Student: The binder covers a mostly loop-built surface on a B3/B4 tRNA-binding domain-containing protein from Bacillota, including a basic patch, the end of a helix and a long, proline-rich loop.

The target sequence is: MNCQIEPAVSAIGVKTVFGCVEGITNSGLPSTWEKERNARLARLLERYTDLAVHEDPILEGYHILHDRAGVKRRKNIPSSENLIKSLLKHRDMPFISLVVDIYNIISMDSKLCVAAHDQDKIEGNLTVRFSDGSETYVPIGQDHPVAMNPHEYCYCDDSNEVLCRLEIRQVNKTKISENVKNVLYIIEGNDATEDDYLKSVMEEIIKTTIQYCGGHGSLVTPCILPQSGKERGDF

The starting design, an 84-residue minibinder, is: PSQELRHAFKLFEIKLDFAINDNAMMLEDAEEKMEELDATPEGKGNPKARKRYEETRKGFLENEKKLDKAAADFEKAKAANGIN

Modelled complex:
């Protein structure tokens, strides 16, 4: 499985960093992680007490990407912002599994949009590209296909199935389960996120995953695909 | 009510809130896409795309009914267990 990037997505300012952790155990909730997560959530609540999204360059940076992609802001909340808002509203975050808990907490702490996928469920290569509307899309929480909008950035596998729409919604096909053995993490960045920052956050995700789930991992170097000769969404 | 029971209700509330907001956003997006298709000759000439959005909208309307019932049932369950 290779991670591939079509240059048209990078051209509008979308950045991606990939990492994997293989041979993990994702079952249970160790008391050491339970204590650590509670401490991290408490610090995040304190830190974000008076958060103004439009004044935060990283959080606003995703909305700027949506503007460039012709995506309306109100209905399309970037995943890190959505997590932070839910935490502030409820003053808690449900535990789903170790992997999900780890990347969600680091996503909120870094403000970066992070996704996690069961690597064994990805068919062929993963390609970061613009959609054309023909893709199969079954977002988490739905048991039926949902129409995929054309001309949005996303990433898909070789079966032409969306794995994540923009940086806001992952899908059932690759959803992290308690039985996951091999995890692919993806960070999506924007103009306000330096490459070194993206890499350091991915390294933190990998290190933390290994600490609590075991396994071994590394950054994944993507392949930059040749430019097609067309730029951004021709009709 | 025990601390554990209160926590379980809070976790369910968080999940339910996510589902309701998410369903509302996806429903609204599908409706807007149908309106966009209806607004131009090119869109009107693409009944296949319109049908995909219409089927998507129908699914979220059914989900909305289920979520409204779940929210009402959740409020009754909170009252029955002394949860505020």
């Amino acid at each position: 499985m290779n991670c591939q990037i079509e240059p048209a997505v990078s051209a509008i300012g979308v950045k991606t960093v990939f990492g994997c952790v293989e041979g993990i155990t994702n079952s249970g909730l160790p008391s050491t992680w339970e204590k650590e997560r509670n401490a991290r959530l408490a610090r995040l609540l304190e830190r974000y007490t008076d958060l103004a999204v439009h004044e935060d360059p990283i959080l606003e940076g995703y909305h700027i990407l949506h503007d460039r992609a012709g995506v309306k802001r109100r209905k399309n909340i970037p995943s890190s912002e959505n997590l932070i808002k839910s935490l502030l509203k409820h003053r808690d975050m449900p535990f789903i599994s170790l992997v999900v808990d780890i990347y969600n907490i680091i996503s909120m702490d870094s403000k970066l949009c992070v996704a996690a996928h069961d690597q064994d469920k990805i068919e062929g290569n993963l390609t970061v590209r613009f959609s054309d509307g023909s893709e199969t899309y079954v977002p988490i929480g739905q048991d039926h296909p949902v129409a995929m909008n054309p001309h949005e950035y996303c990433y898909c596998d070789d079966s032409n199935e969306v794995l994540c729409r923009l940086e806001i919604r992952q899908v059932n096909k690759t959803k992290i389960s308690e039985n996951v053995k091999n995890v692919l993490y993806i960070i999506e960045g924007n103009d306000a996120t330096e490459d070194d920052y993206l890499k350091s956050v991915m390294e933190e995700i990998i290190k933390t995953t290994i600490q609590y789930c075991g396994g071994h991992g590394s950054l994944v170097t993507p392949c930059i695909l040749p430019q097609s000769g067309k730029e951004r969404g021709d009709f | 009510p025990s601390q554990e029971l209160r926590h379980a209700f809070k976790l369910f509330e968080i999940k339910l809130d996510f589902a309701i907001n998410d369903n509302a956003m996806m429903l609204e997006d599908a409706e807007e896409k149908m309106e966009e298709l209806d607004a131009t000759p090119e869109g009107k000439g693409n009944p296949k795309a319109r049908k995909r959005y219409e089927e998507t909208r129908k699914g979220f309307l059914e989900n909305e009914k289920k979520l409204d019932k779940a929210a009402a049932d959740f409020e009754k369950a909170k009252a029955a267990n002394g949860i505020n």

Tutor: Its first and third helices lie against that surface. Every structure here is predicted, and every binding outcome is inferred from those predictions, not measured.

Student: Take H7K with T56S. In the binder's first helix, His7 grazes target Asp92. In its third, Thr56 rests on target Val146 and hydrogen-bonds to the Ala147 backbone. What happens?

Tutor: This variant is expected to enhance affinity and becomes the working design. Lys7 forms a salt bridge with target Asp92, while Ser56 keeps threonine's contacts. Binder Asn23 and Asn63 also gain hydrogen bonds to the long loop. The added polar contacts may help, but neither mutation can be credited alone.

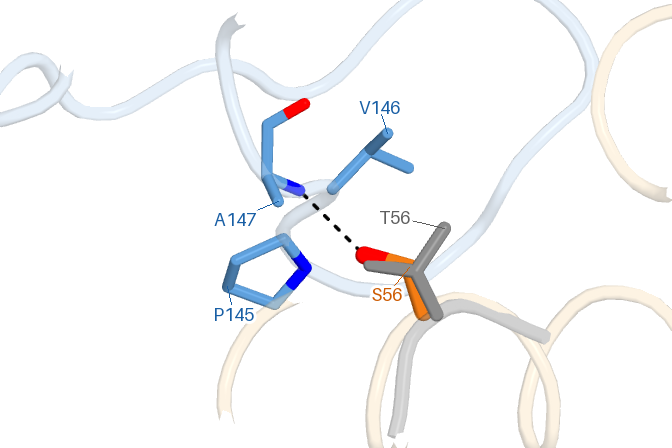
T56S is shown with the old side chain gray, the new one orange, and target Pro145, Val146 and Ala147 blue. Dashes in these pictures mark polar contacts in a single prediction; the text goes by what most predictions agree on, which may be fewer bonds.

Student: What about K33Q with F60S? Lys33 brushes target Asn149, and Phe60 lies against target Gln142 and Val146.

Tutor: The pair is expected to reduce affinity, so it is dropped. Gln33 sits against target Asn149, but Ser60 only skims target His144, and the newly gained hydrogen bonds disappear. Serine is probably too small and polar to support that loop.

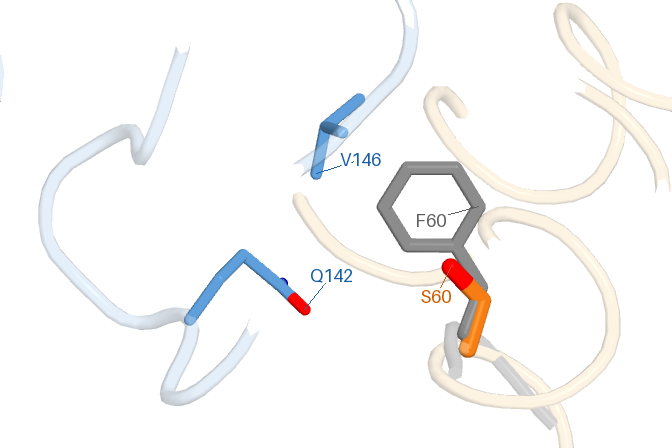
F60S is shown beside target Gln142 and Val146.

Student: And R52Q with F60L? Arg52 lightly touches target Gly133 and Ala147, and Phe60 again starts against target Gln142 and Val146.

Tutor: These mutations are expected to enhance affinity, and both join the working design. Gln52 remains peripheral. Leu60 meets target Gln142, as does binder Asn63, while binder Met26 settles on target Pro139. Leucine may supply nonpolar bulk that fits better than the ring, though its effect isn't isolated.

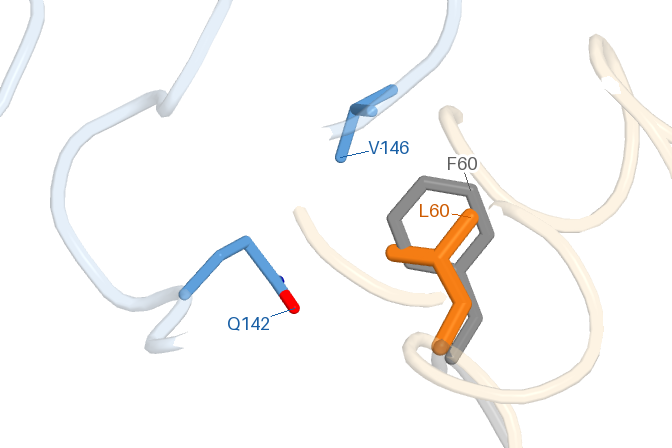
F60L is shown beside target Gln142 and Val146.

Student: How about E32D with K33R? Glu32 forms salt bridges with target Lys72 and Lys75, and Lys33 leans on target Asn149.

Tutor: Predicted affinity is about the same, so the working design stands. The shorter Asp32 reaches only target Lys72, and Arg33 keeps lysine's contact. Retaining negative charge near the basic patch may be enough.

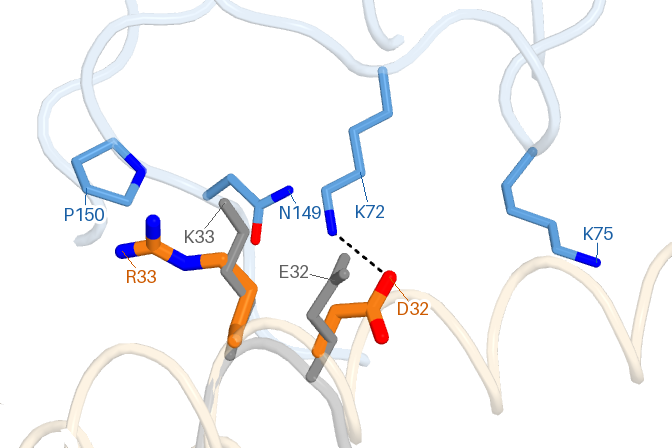
E32D and K33R appear with target Lys72, Lys75, Asn149 and Pro150.

Student: Consider I14T with M26Y. Ile14 nestles against target His90, Asp92 and Pro94, and Met26 against target Pro139, Gln142 and Arg169.

Tutor: This variant is expected to reduce affinity greatly and is discarded. Thr14 retains only target Pro94. Tyr26 hydrogen-bonds to target Tyr137 and contacts Pro139 and Val146, while binder Lys7 trades target Asp92 for Glu34. Lost hydrophobic packing at position 14, a bulky ring shifting the fit at 26, or both could be responsible.

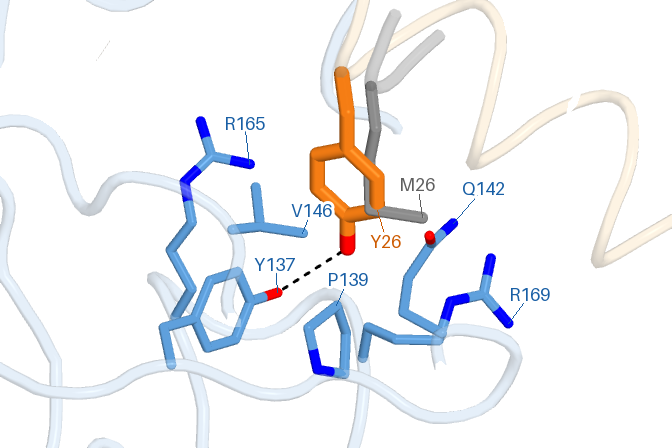
M26Y is shown among target residues including Tyr137, Pro139, Gln142, Val146 and Arg169.

Student: What do E28K and D29S do? Glu28 pairs with target Arg74 and lies along Lys75, while Asp29 hydrogen-bonds to target Asn149.

Tutor: They are expected to reduce affinity, and neither is kept. Lys28 puts positive charge beside target Lys75, and Ser29 hardly reaches target Asn149. Removing acids and adding a base probably spoils the charge match with this patch.

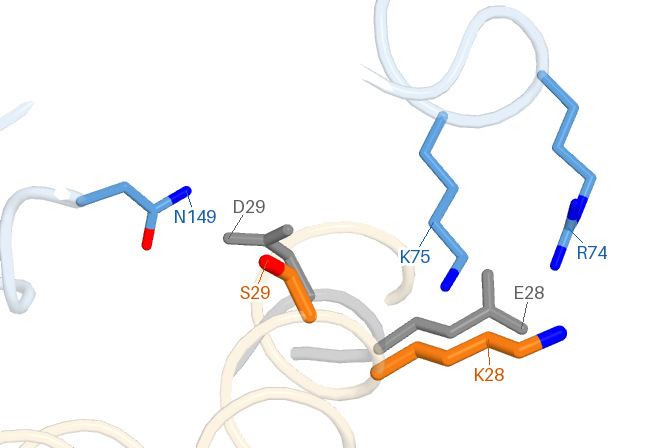
E28K and D29S appear with target Arg74, Lys75 and Asn149.

Student: Now L11D with N63T. Leu11 touches target Asp92 and Pro94. Asn63 hydrogen-bonds to the backbone of target Gly141 and rests on Gln142.

Tutor: Together they are expected to enhance affinity, and both are carried forward. Asp11 stays against target Pro94 and gains a hydrogen bond to the Phe95 backbone. Thr63 hydrogen-bonds to target Gln142, and binder Lys7 to the backbone of target Met93. These bonds may outweigh the like charges now close together: Asp11 with target Asp92, and Lys7 with target Arg37.

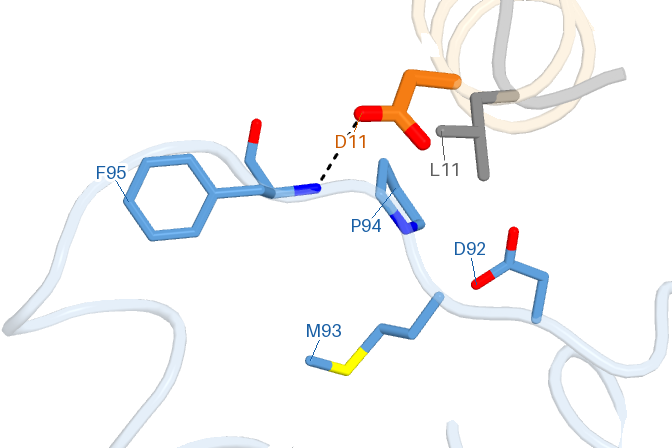
L11D is shown with target Asp92, Met93, Pro94 and Phe95.

Student: What of K15W with K66H? Lys15 lies against target Pro94, and Lys66 forms a salt bridge with target Asp143.

Tutor: Affinity is expected to hold steady, and neither is adopted. Trp15 only grazes target Pro94, and His66 has no lasting partner. The lost bridge may be worth little, as is common for charges exposed to water.

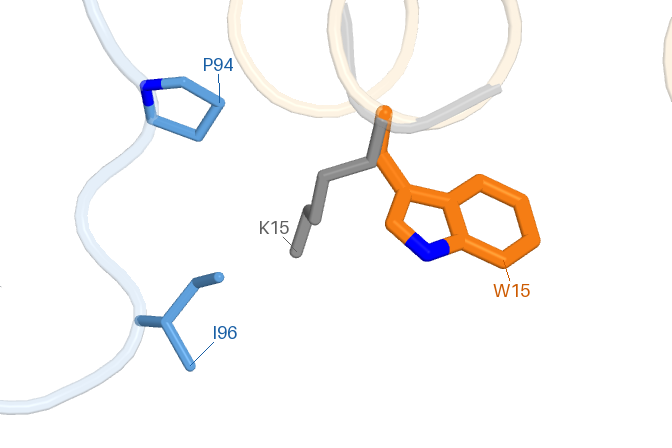
K15W is shown near target Pro94 and Ile96.

Student: And N23Y with Q52N? Asn23 hydrogen-bonds to target Gln142, while Gln52 skims target Gly133 and Ala147.

Tutor: No real change in affinity is predicted, so the working design stays. Tyr23 just brushes target Gln142, and Asn52 target Ala147. The hydrogen bond from position 23 appears dispensable.

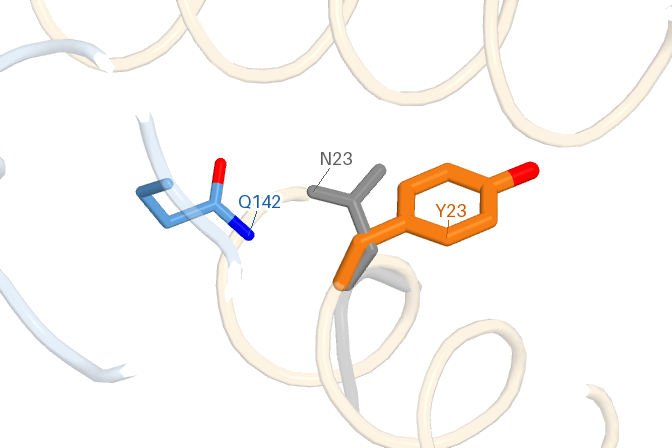
N23Y is shown beside target Gln142.

Student: Suppose we take D11L with T63H. Asp11 sits near target Asp92, touches Pro94 and bonds to the Phe95 backbone. Thr63 hydrogen-bonds to target Gln142.

Tutor: That is expected to reduce affinity, so Asp11 and Thr63 remain. Leu11 touches target Pro94, but its side chain cannot hydrogen-bond, and binder Lys7 loses its bond to target Met93. His63 bonds to the backbone of target Gly141, as asparagine does. This suggests the displaced hydrogen bonds matter, without showing which position matters more.

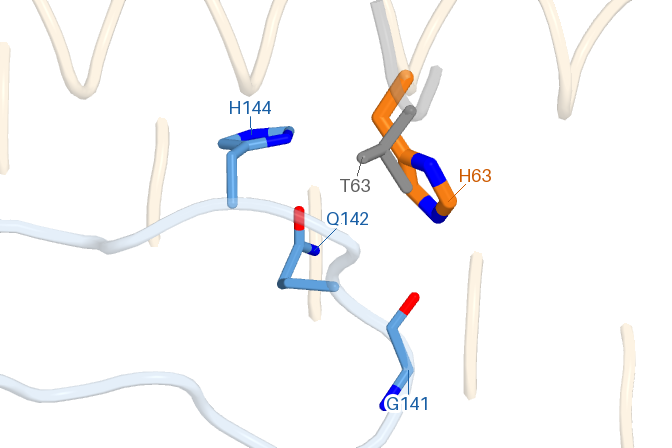
T63H is shown with target Gly141, Gln142 and His144.

Student: How do D29E and K33A fare? Asp29 pairs with target Lys75 and hydrogen-bonds to target Asn149, which binder Lys33 also touches.

Tutor: They are expected to leave affinity much as it is, and aren't retained. Glu29 keeps the hydrogen bond and pairs with target Arg165, though near target Glu152. Ala33 loses contact, while binder Glu36 pairs with target Lys72. Either acid seems to serve at position 29.

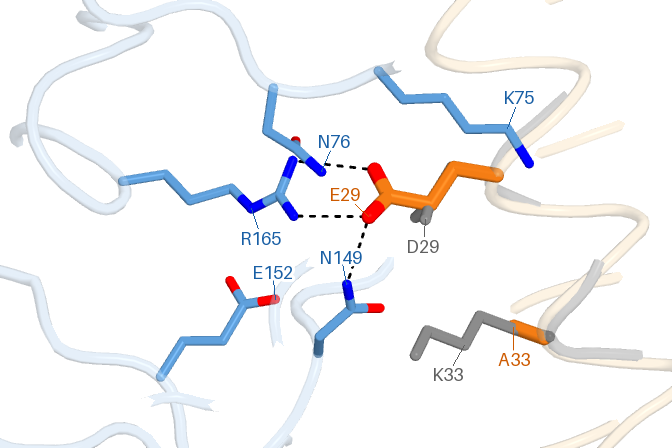
D29E and K33A appear with target Lys75, Asn76, Asn149, Glu152 and Arg165.

Student: What about D17N with F18L? Asp17 has a salt bridge to target Lys89 and a hydrogen bond to His90. Phe18 rests on target Ser86.

Tutor: Predicted affinity hardly moves, and the working design is unchanged. Asn17 only grazes target His90, and Leu18 target Asn82 and Ser86. The contacts don't explain why these losses cost so little.

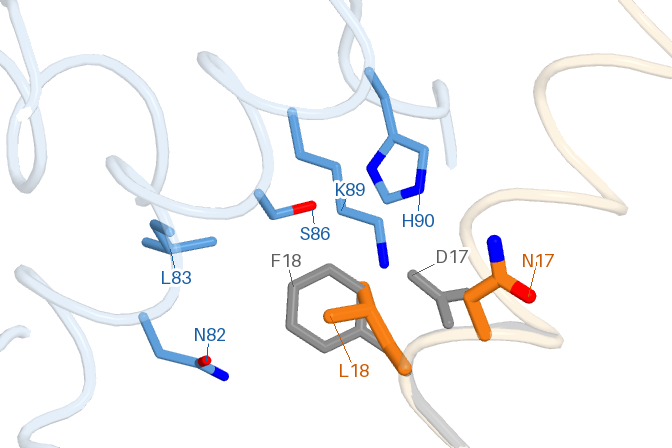
D17N and F18L appear with target Asn82, Leu83, Ser86, Lys89 and His90.

Student: Take D29Y with G59S. Asp29 engages target Lys75 and Asn149, and the backbone of binder Gly59 hydrogen-bonds to target His144.

Tutor: This pair is expected to reduce affinity and is set aside. Tyr29 hydrogen-bonds to target Asn149 and Glu152 but offers no salt bridge. Ser59 loses the backbone bond, and binder Leu60 comes away from target Gln142. Losing the acid is a plausible cause, consistent with the other variants at 29, though a side chain at 59 may also crowd the loop.

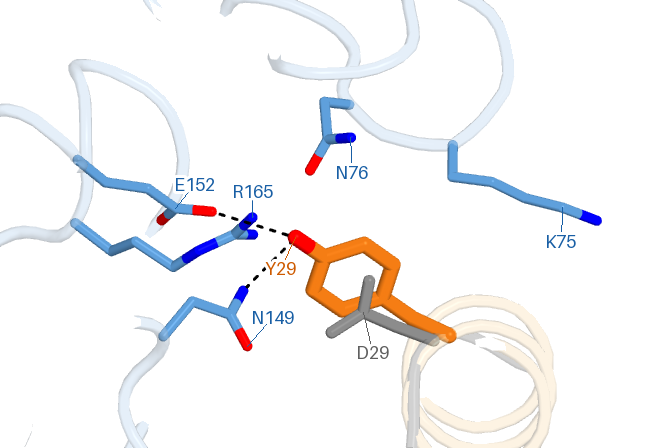
D29Y is shown with target Lys75, Asn76, Asn149, Glu152 and Arg165.

Student: And M26G with K33R? Met26 contacts target Pro139, Gln142 and Arg169, and Lys33 contacts target Asn149.

Tutor: Expected affinity is similar, so neither is taken up. Gly26 makes no steady contact, while Arg33 still touches target Asn149. Methionine's packing therefore seems optional, which points to tyrosine's bulk or the loss of Ile14 in the earlier I14T and M26Y variant.

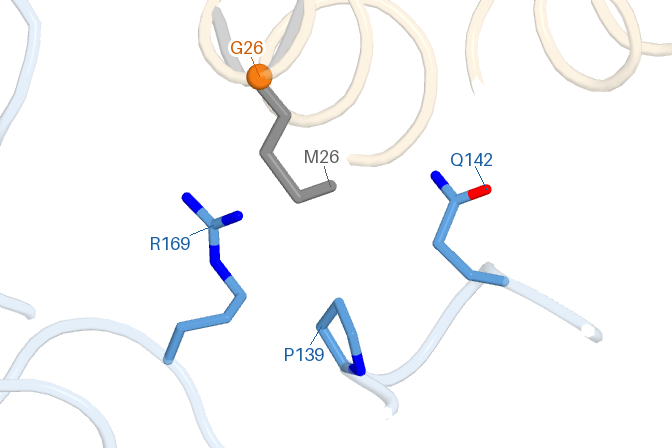
M26G is shown with target Pro139, Gln142 and Arg169.

Student: What follows from D17E with L60I? Asp17 engages target Lys89 and His90, and Leu60 lies on target Gln142.

Tutor: The prediction is for essentially unchanged affinity, and the working design holds. Glu17 preserves the salt bridge and hydrogen bond, while Ile60 lightly touches target Gln142 and His144. Keeping the charge at one site and nonpolar bulk at the other probably makes these mild swaps.

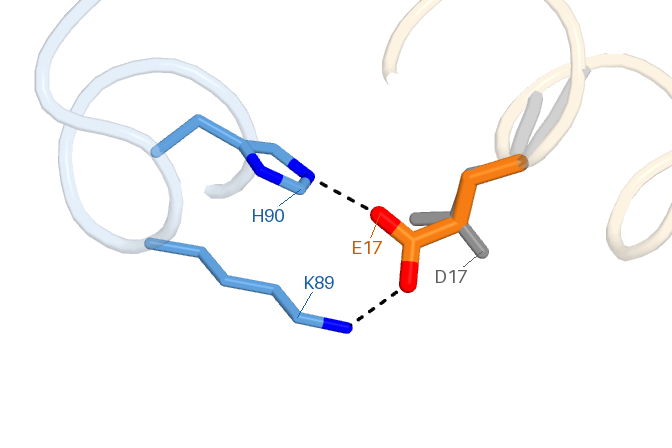
D17E is shown beside target Lys89 and His90.

Student: How about K7V with K15R? Lys7 pairs with target Asp92 and bonds to the Met93 backbone, close to Arg37. Lys15 rests on target Pro94.

Tutor: Affinity is expected to stay level, and neither is kept. Val7 has no stable contact, while Arg15 stays on target Pro94 and adds a bond to the Phe95 backbone. That gain may offset the loss, or Lys7 may contribute little.

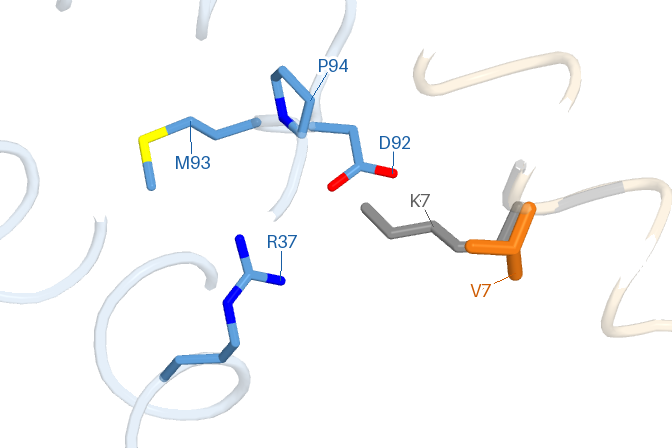
K7V is shown with target Arg37, Asp92, Met93 and Pro94.

Student: Which design comes out best overall?

Tutor: The working design carrying H7K, L11D, R52Q, T56S, F60L and N63T. Together these are expected to enhance affinity greatly over the start, and the interface is predicted with confidence.

Its sequence is: PSQELRKAFKDFEIKLDFAINDNAMMLEDAEEKMEELDATPEGKGNPKARKQYEESRKGLLETEKKLDKAAADFEKAKAANGIN

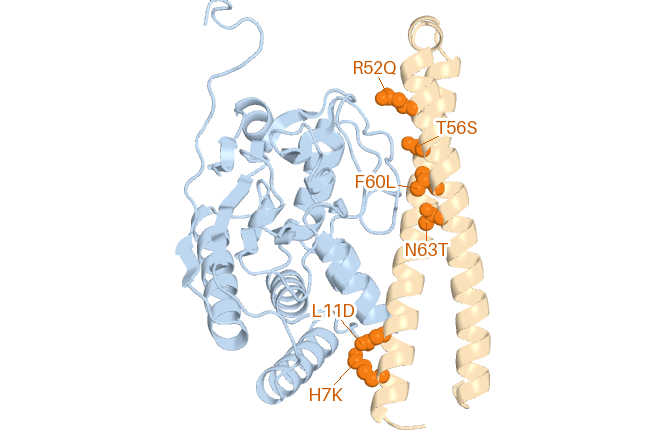
The whole final complex is shown with the target pale blue, the binder pale orange, and side chains that differ from the start as orange spheres.

Student: So what does this target want from a binder?

Tutor: Mutations come in pairs here, so individual roles are inferences. On the binder's first helix, the predictions favor Asp11 bonding to the backbone of target Phe95, hydrophobic Ile14 against target His90 and Pro94, and acids at 28 and 29 facing target Arg74 and Lys75. On the third helix, they favor Gly59, a medium-sized nonpolar residue such as Leu60, and Thr63 bonding to target Gln142. Binder positions 15, 17, 23, 33, 52 and 66 look more forgiving.

The predictions argue against small polar residues at 14 or 60, a bulky ring at 26, positive charge at 28, losing the acid at 29, and giving up Asp11 and Thr63 together.